Interviewer: The target is the CRISPR-associated endoribonuclease Cas2 from Desulfovibrionaceae: MFMSKITRHLIAYDISCDKERYKVSKILEGFGFRVQESVFECDLTTQLKGRLIAKLEHLQIETGFVSIYPLGSHKPKDIGNAPPRINENYSFVI

The starting nanobody, numbered sequentially along its chain, is: QVQLQESGGGLVQAGGSLRLSCAASGQISSIKAMGWFRQAPGKEREFVALILRRVGRTYYADSVQGRFTISRDNAETTVYLQMNSLKPEDTAVYYCAAAKFLIRFVGSPPDYWGQGTQVTVSS

Modelled complex:
Amino acid sequence: MFMSKITRHLIAYDISCDKERYKVSKILEGFGFRVQESVFECDLTTQLKGRLIAKLEHLQIETGFVSIYPLGSHKPKDIGNAPPRINENYSFVI
Amino acid sequence: QVQLQESGGGLVQAGGSLRLSCAASGQISSIKAMGWFRQAPGKEREFVALILRRVGRTYYADSVQGRFTISRDNAETTVYLQMNSLKPEDTAVYYCAAAKFLIRFVGSPPDYWGQGTQVTVSS
């Protein structure tokens, strides 16, 4: 019996239109939980990831972007009173 | 479906300026963002700048922030990269790129690429 592999993902967005931002957050609430104002953690199989991407693509957002980072087995570290889950350290942006 | 054509590359002395252009043709209504990547010899292709097509919001790599400016024409079919205060380390092939969706996986390539234009910055 083969088990579906679940991988934790960090999903961050930076969207200026309120309607677009709301729609993105509502989709993400169906796949995971909010950890910062514009950041979610989602535990996704390949199939769930495909569904999430299709839903986000259907929105046709134009006023920002959504970035999806697989975390693998990496465990985030929190530092002091500043929540340090900083996604501005991307190595690649389109 | 979409073709991207770069122009404006060349040889320039350090401290000089160049302006790159990228014209999009084909099914351009599907494009949500356009931008630039570059690849130096022996290195991986790296992000330089992008502009969101409809709202005009811009993003830059740290290495070019304050020196390079991305812009677009009124028809939103051509993007420009004004490169000022050029350094020898800016020497690379510069590629125009475009994306259909503003949803990305880290490491995922854009949907469309141009052929590239050489920029050489001499001492």
């Amino acid at each position: 019996m083969f088990m579906s592999k679940i991988t934790r993902h960090l999903i961050a967005y930076d969207i200026s239109c309120d309607k677009e931002r709301y729609k993105v957050s509502k989709i993400l609430e169906g796949f995971g939980f909010r950890v910062q104002e514009s950041v979610f953690e989602c535990d996704l199989t390949t199939q769930l990831k495909g569904r999430l991407i299709a839903k986000l693509e259907h929105l046709q957002i134009e006023t920002g972007f959504v970035s999806i980072y697989p975390l693998g087995s990496h465990k985030p570290k929190d530092i002091g009173n500043a929540p340090p889950r900083i996604n501005e350290n991307y190595s690649f942006v389109i | 479906q979409v073709q991207l054509q770069e122009s404006g590359g060349g040889l320039v002395q350090a401290g000089g300026s160049l302006r790159l252009s990228c014209a999009a043709s084909g099914q351009i209504s599907s494009i949500k963002a356009m931008g630039w990547f570059r690849q130096a010899p022996g290195k991986e292709r790296e992000f330089v700048a992008l502009i969101l097509r409809r709202v005009g919001r811009t993003y830059y790599a740290d290495s070019v922030q304050g020196r390079f400016t991305i812009s677009r024409d009124n028809a939103e079919t051509t993007v420009y990269l004004q490169m000022n205060s050029l350094k020898p380390e800016d020497t690379a092939v510069y590629y125009c790129a475009a994306a259909k969706f503003l949803i990305r996986f880290v490491g995922s390539p854009p949907d469309y690429w141009g052929q590239g234009t050489q920029v050489t910055v001499s001492s």

Designer: Every structure and binding effect here is computed rather than measured.

Interviewer: The first round puts S108N into the nanobody's CDR3. What does the serine touch, and what happens?

Designer: It only grazes target F92. With asparagine, predicted affinity is higher, and this design becomes the parent. The pose shifts, N108 makes no lasting target contact, and binder F105 loses target I68, so the contacts don't explain the gain.

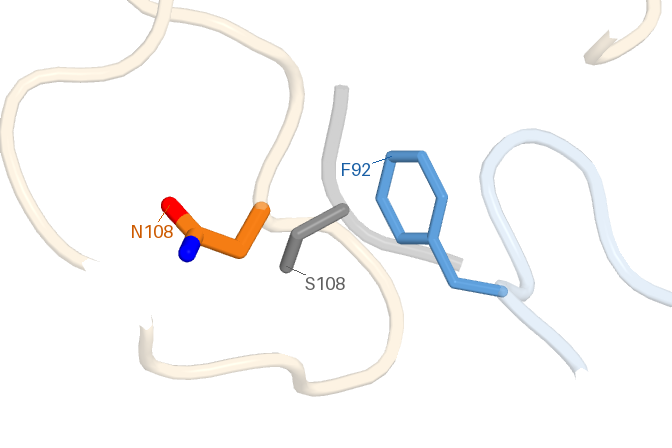
S108N near target F92, with the old side chain gray, the new one orange and target residues blue. The close-ups each come from a single predicted structure, whose polar contacts are dashed; the text follows the consensus of the predictions, so the two can differ.

Interviewer: What about I103V, also in CDR3?

Designer: The isoleucine rests against L56 and E57 on a target helix. Predicted affinity is essentially unchanged, so the parent stays. Valine keeps both contacts, and binder V106 picks up target P70. A smaller hydrophobic side chain apparently suffices.

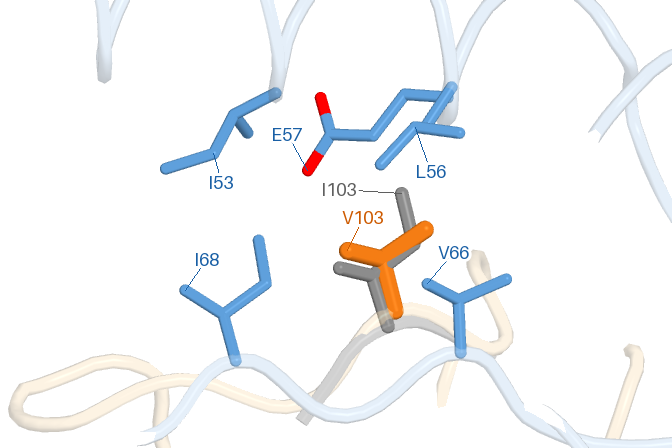
I103V among target I53, L56, E57, V66 and I68.

Interviewer: And F105Y, further along that loop?

Designer: The phenylalanine lies against I53 of the target helix. Tyrosine gives higher predicted affinity and is carried forward. Its ring still meets I53. The hydroxyl may suit a partly exposed site, though no new contact accounts for the improvement.

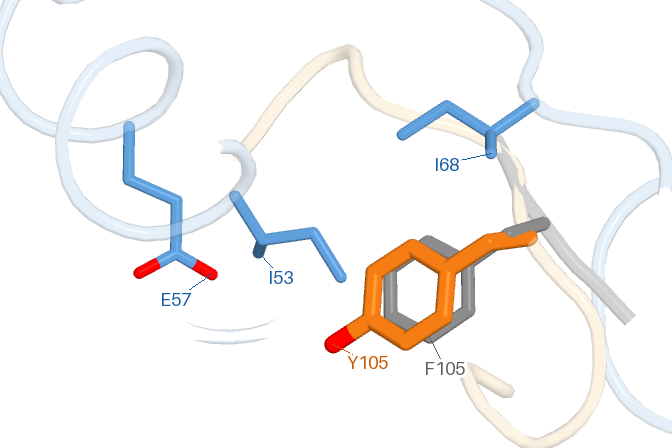
F105Y beside target I53, E57 and I68.

Interviewer: In CDR2, how does R57F fare?

Designer: The arginine forms a salt bridge with target D14 and a hydrogen bond to the backbone of target T63. Predicted affinity is far lower, and the mutation is dropped. No reliable binding pose emerges, plausibly because phenylalanine can supply neither polar interaction.

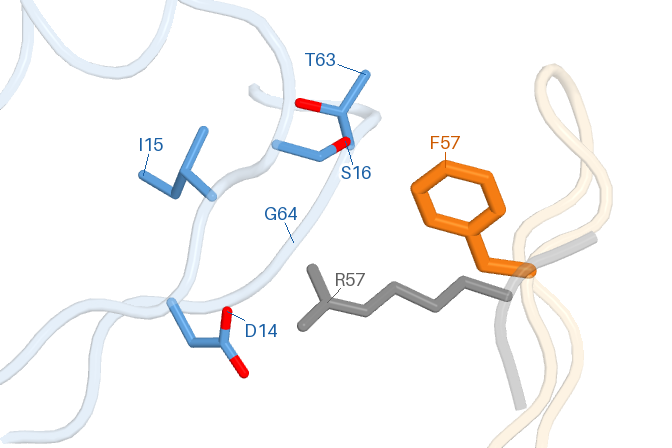
R57F near target D14, S16 and T63.

Interviewer: K32R keeps a positive charge in CDR1. What follows?

Designer: The lysine hydrogen-bonds to target Q60 and leans on both Q60 and E62. Arginine lowers predicted affinity, so lysine stays. R32 keeps the hydrogen bond and forms a salt bridge with E62, but no longer packs against Q60. Its broader tip may fit this target loop less well.

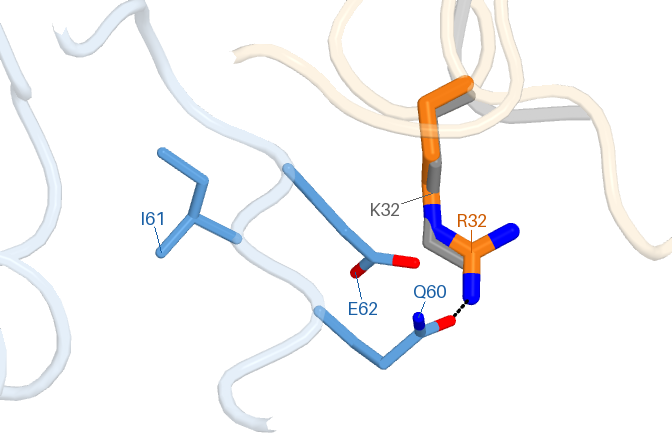
K32R alongside target Q60, I61 and E62.

Interviewer: What does I103K do?

Designer: It replaces the isoleucine that sits against target L56 and E57. Predicted affinity falls sharply, and the parent is kept. The complex cannot be modelled with confidence. Although E57 offers an opposite charge, lysine probably brings its own charge into a hydrophobic spot that suits isoleucine or valine.

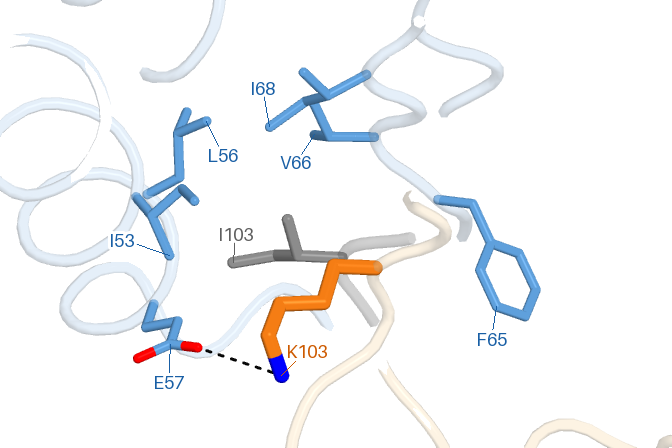
I103K amid target I53, L56, E57, V66 and I68.

Interviewer: How about Y59M in CDR2?

Designer: The tyrosine contacts F65 on a target strand. Predicted affinity holds about level, leaving the parent in place. Methionine also reaches F65, suggesting that a ring is optional. Elsewhere, binder L52 and R57 lose their contacts with target T63, while binder I103 trades target E57 for V66.

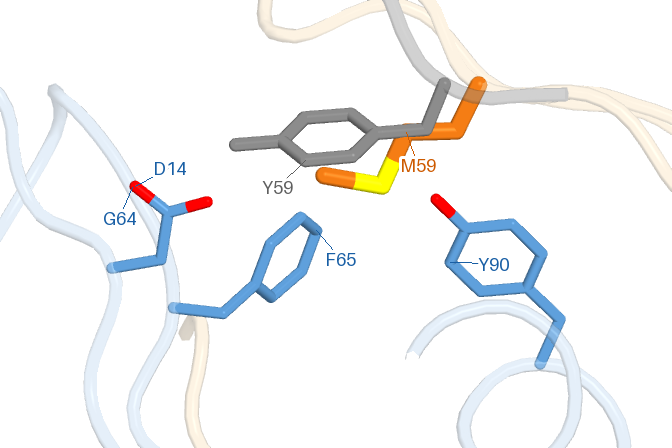
Y59M with target D14, G64, F65 and Y90.

Interviewer: And R54I in the same loop?

Designer: The arginine lies along target E62. Predicted affinity comes out lower, so isoleucine is not adopted. It still touches E62, but binder R57 loses its hydrogen bond to target T63. Removing a positive charge beside a glutamate is the likely cost.

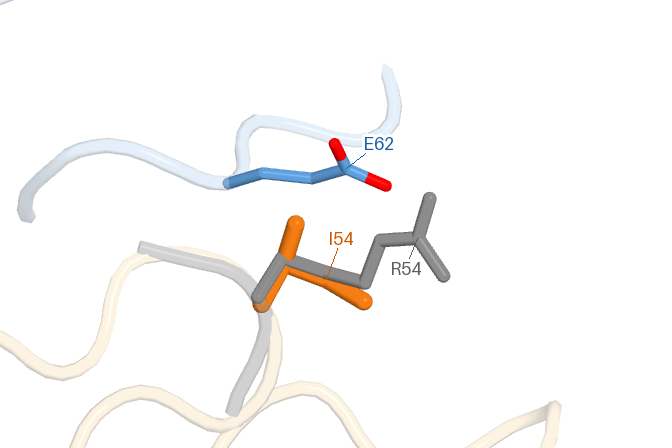
R54I next to target E62.

Interviewer: L102I swaps isomers in CDR3. What is the result?

Designer: The leucine nestles among target I61, E62, G64 and F65, and its backbone hydrogen-bonds to that of target V66. Predicted affinity is much lower, and leucine stays. Isoleucine keeps the backbone bond but loses I61 and G64, with binder L52 now touching G64. Branching next to the backbone seems to be a poor shape for this site.

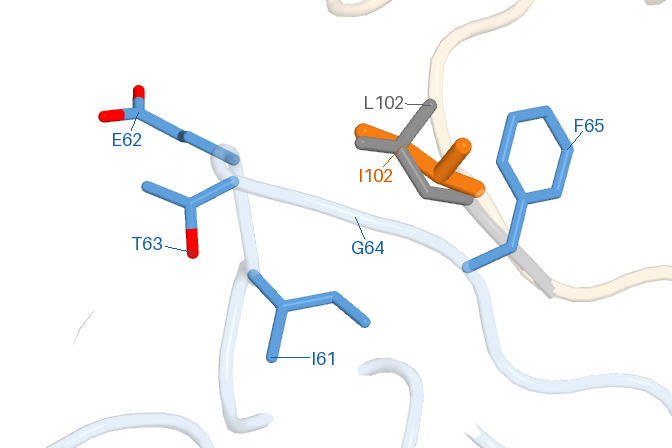
L102I against target I61, E62, G64 and F65.

Interviewer: What happens with R57K?

Designer: This is again the arginine that bonds to target D14 and the T63 backbone. Predicted affinity barely moves, and the parent stands. The pose shifts and the T63 bond goes, but lysine preserves the D14 salt bridge. Taken with the phenylalanine result, this suggests that the charge matters most.

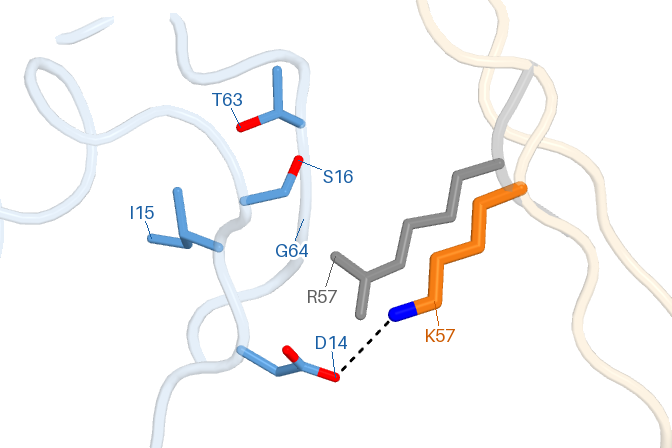
R57K near target D14, S16 and T63.

Interviewer: How does Y105L compare with the parent?

Designer: The parent's tyrosine rests on target I53. Leucine brings a large drop in predicted affinity and is set aside. It touches target I53 and I68, while binder R57 loses its bond to target T63. Since phenylalanine and tyrosine both appear better suited, a flat aromatic ring probably matters more than hydrophobicity alone.

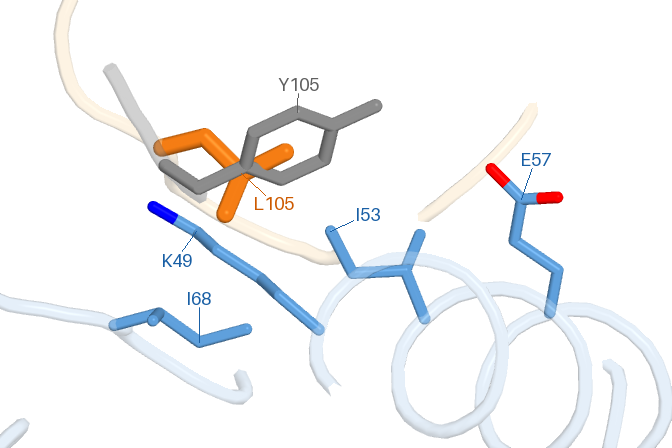
Y105L beside target K49, I53, E57 and I68.

Interviewer: And N108Y?

Designer: The asparagine has no persistent target partner. With tyrosine, predicted affinity is lower, so asparagine remains. Y108 touches target I53 and hydrogen-bonds to target E57, and binder Y105 gains target K49 and I68. However, binder R104 loses its hydrogen bond to target S67. The bulky ring may disturb how CDR3 sits, outweighing the added contacts.

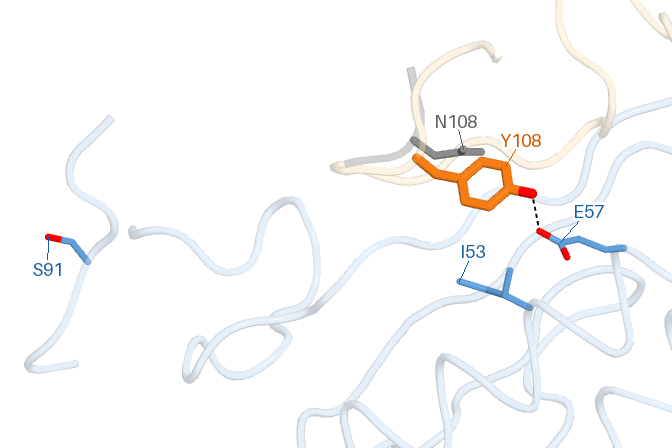
N108Y with target I53, E57 and S91.

Interviewer: What about its neighbor, with G107S?

Designer: The glycine makes no steady contact with the target. Predicted affinity goes down, and glycine is retained. Serine finds no partner either, so contacts offer no explanation. The loop may need a backbone conformation that glycine adopts more easily.

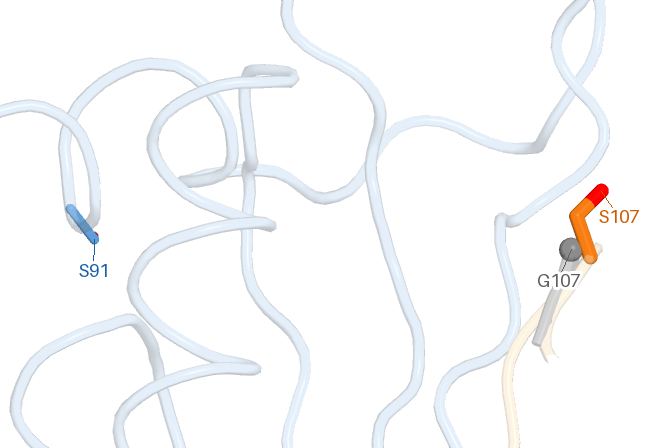
G107S near target S91.

Interviewer: What comes of Y59V?

Designer: It shortens the side chain lying against target F65. There is no clear change in predicted affinity, and the parent carries on. Valine only brushes F65. The pose shifts, bringing binder F37, L50 and A97 onto target F92, while binder R57 loses target T63 and binder I103 loses target E57. These gains and losses may balance.

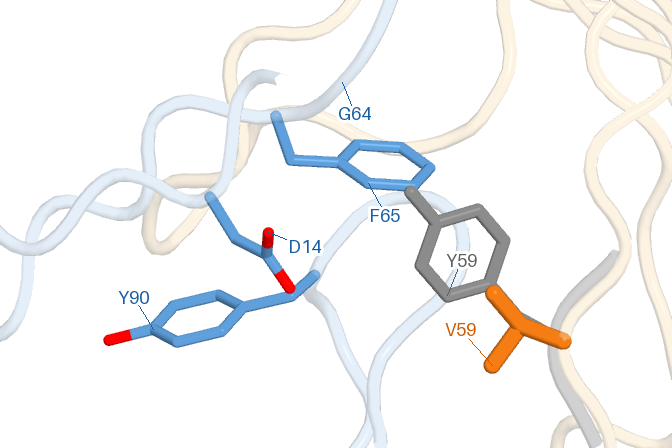
Y59V with target D14, G64, F65 and Y90.

Interviewer: How does L102V turn out?

Designer: The leucine contacts target I61, E62, G64 and F65, with its backbone bonded to V66. Predicted affinity is lower, though the drop is smaller than with isoleucine, and leucine is kept. Valine loses only E62, while binder L52 gains target G64 and binder I103 gains target V66. Both replacements branch next to the backbone, so leucine's shape looks important.

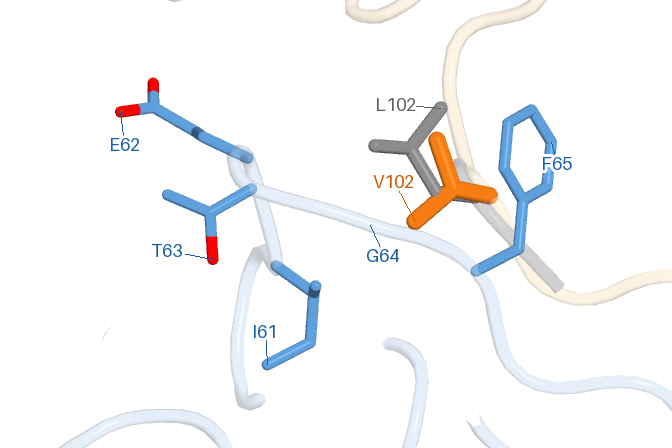
L102V against target I61, E62, G64 and F65.

Interviewer: And R54K?

Designer: The arginine's partner is target E62. Predicted affinity is about the same, so arginine stays. Lysine lies against E62 and forms a salt bridge with it. As isoleucine fares worse, either long, positive side chain seems to serve.

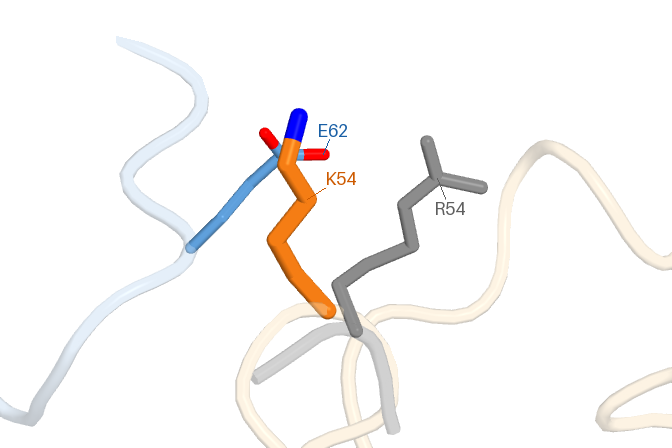
R54K next to target E62.

Interviewer: What does A99L do in CDR3?

Designer: The alanine has no regular contact with the target. Leucine raises predicted affinity, and this design becomes the parent. L99 reaches target F65, which binder Y59, L102 and R104 also contact. The longer side chain probably fills spare room and buries more of that ring.

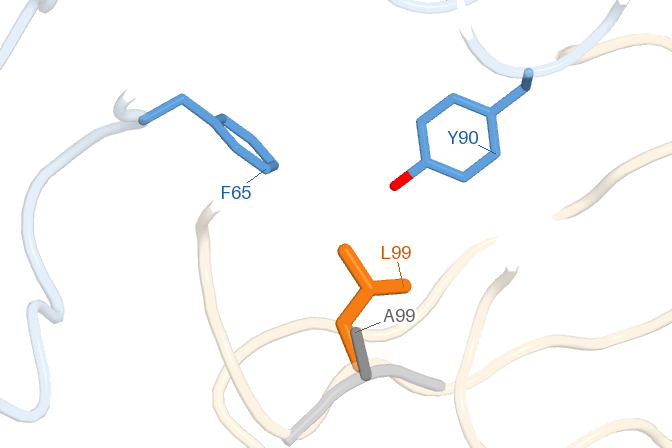
A99L near target F65 and Y90.

Interviewer: And F101D, two residues along?

Designer: The phenylalanine leans on target E57. Predicted affinity is lower with aspartate, which is not kept. D101 still touches E57, putting two negative charges close together, and repulsion is a likely cause. The pose also shifts, and binder I103 gains target I61 and V66.

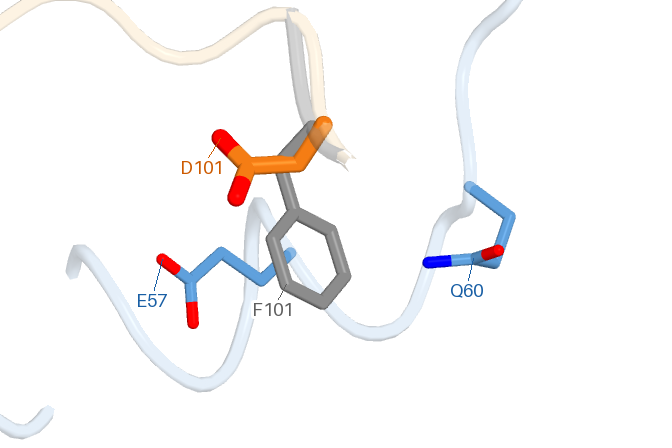
F101D beside target E57 and Q60.

Interviewer: Which design comes out best overall?

Designer: The one carrying S108N, F105Y and A99L. Its predicted affinity is far higher than that of the starting nanobody, and its interface is modelled with confidence. Its sequence is: QVQLQESGGGLVQAGGSLRLSCAASGQISSIKAMGWFRQAPGKEREFVALILRRVGRTYYADSVQGRFTISRDNAETTVYLQMNSLKPEDTAVYYCAALKFLIRYVGNPPDYWGQGTQVTVSS

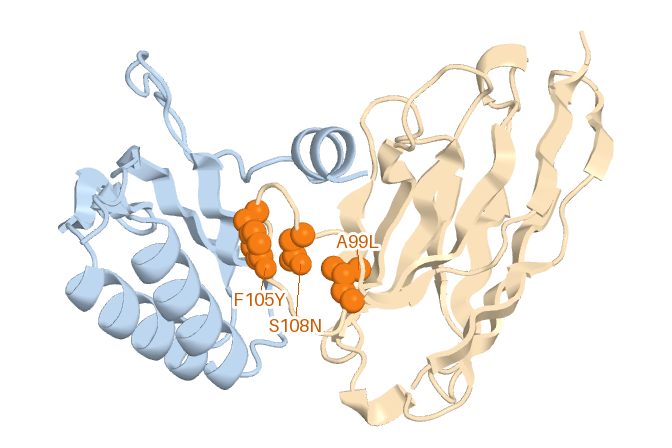
The whole final complex, with the target pale blue, the binder pale orange and side chains that differ from the start as orange spheres.

Interviewer: So what does this target want from a binder?

Designer: The predictions favor a CDR3 that runs along the target's strand, with binder L102 and R104 making backbone hydrogen bonds to target V66 and I68. Around that pairing, they favor leucine at binder 102 and at 99, both against target F65. Facing the target helix, they prefer isoleucine or valine at binder 103 and an aromatic ring at 105, with tyrosine the best tried.

Positive side chains suit the polar edge: lysine at binder 32 for target Q60 and E62, and arginine or lysine at binder 54 and 57 for target E62 and D14. Binder 59 is tolerant, while glycine at 107 and asparagine at 108 are favored despite making no steady contact.

On the binder, the predictions argue against lysine at 103, aspartate at 101, hydrophobic replacements at 54 or 57, isoleucine or valine at 102, leucine at 105 and a bulky ring at 108. Extra contacts alone do not ensure higher predicted affinity.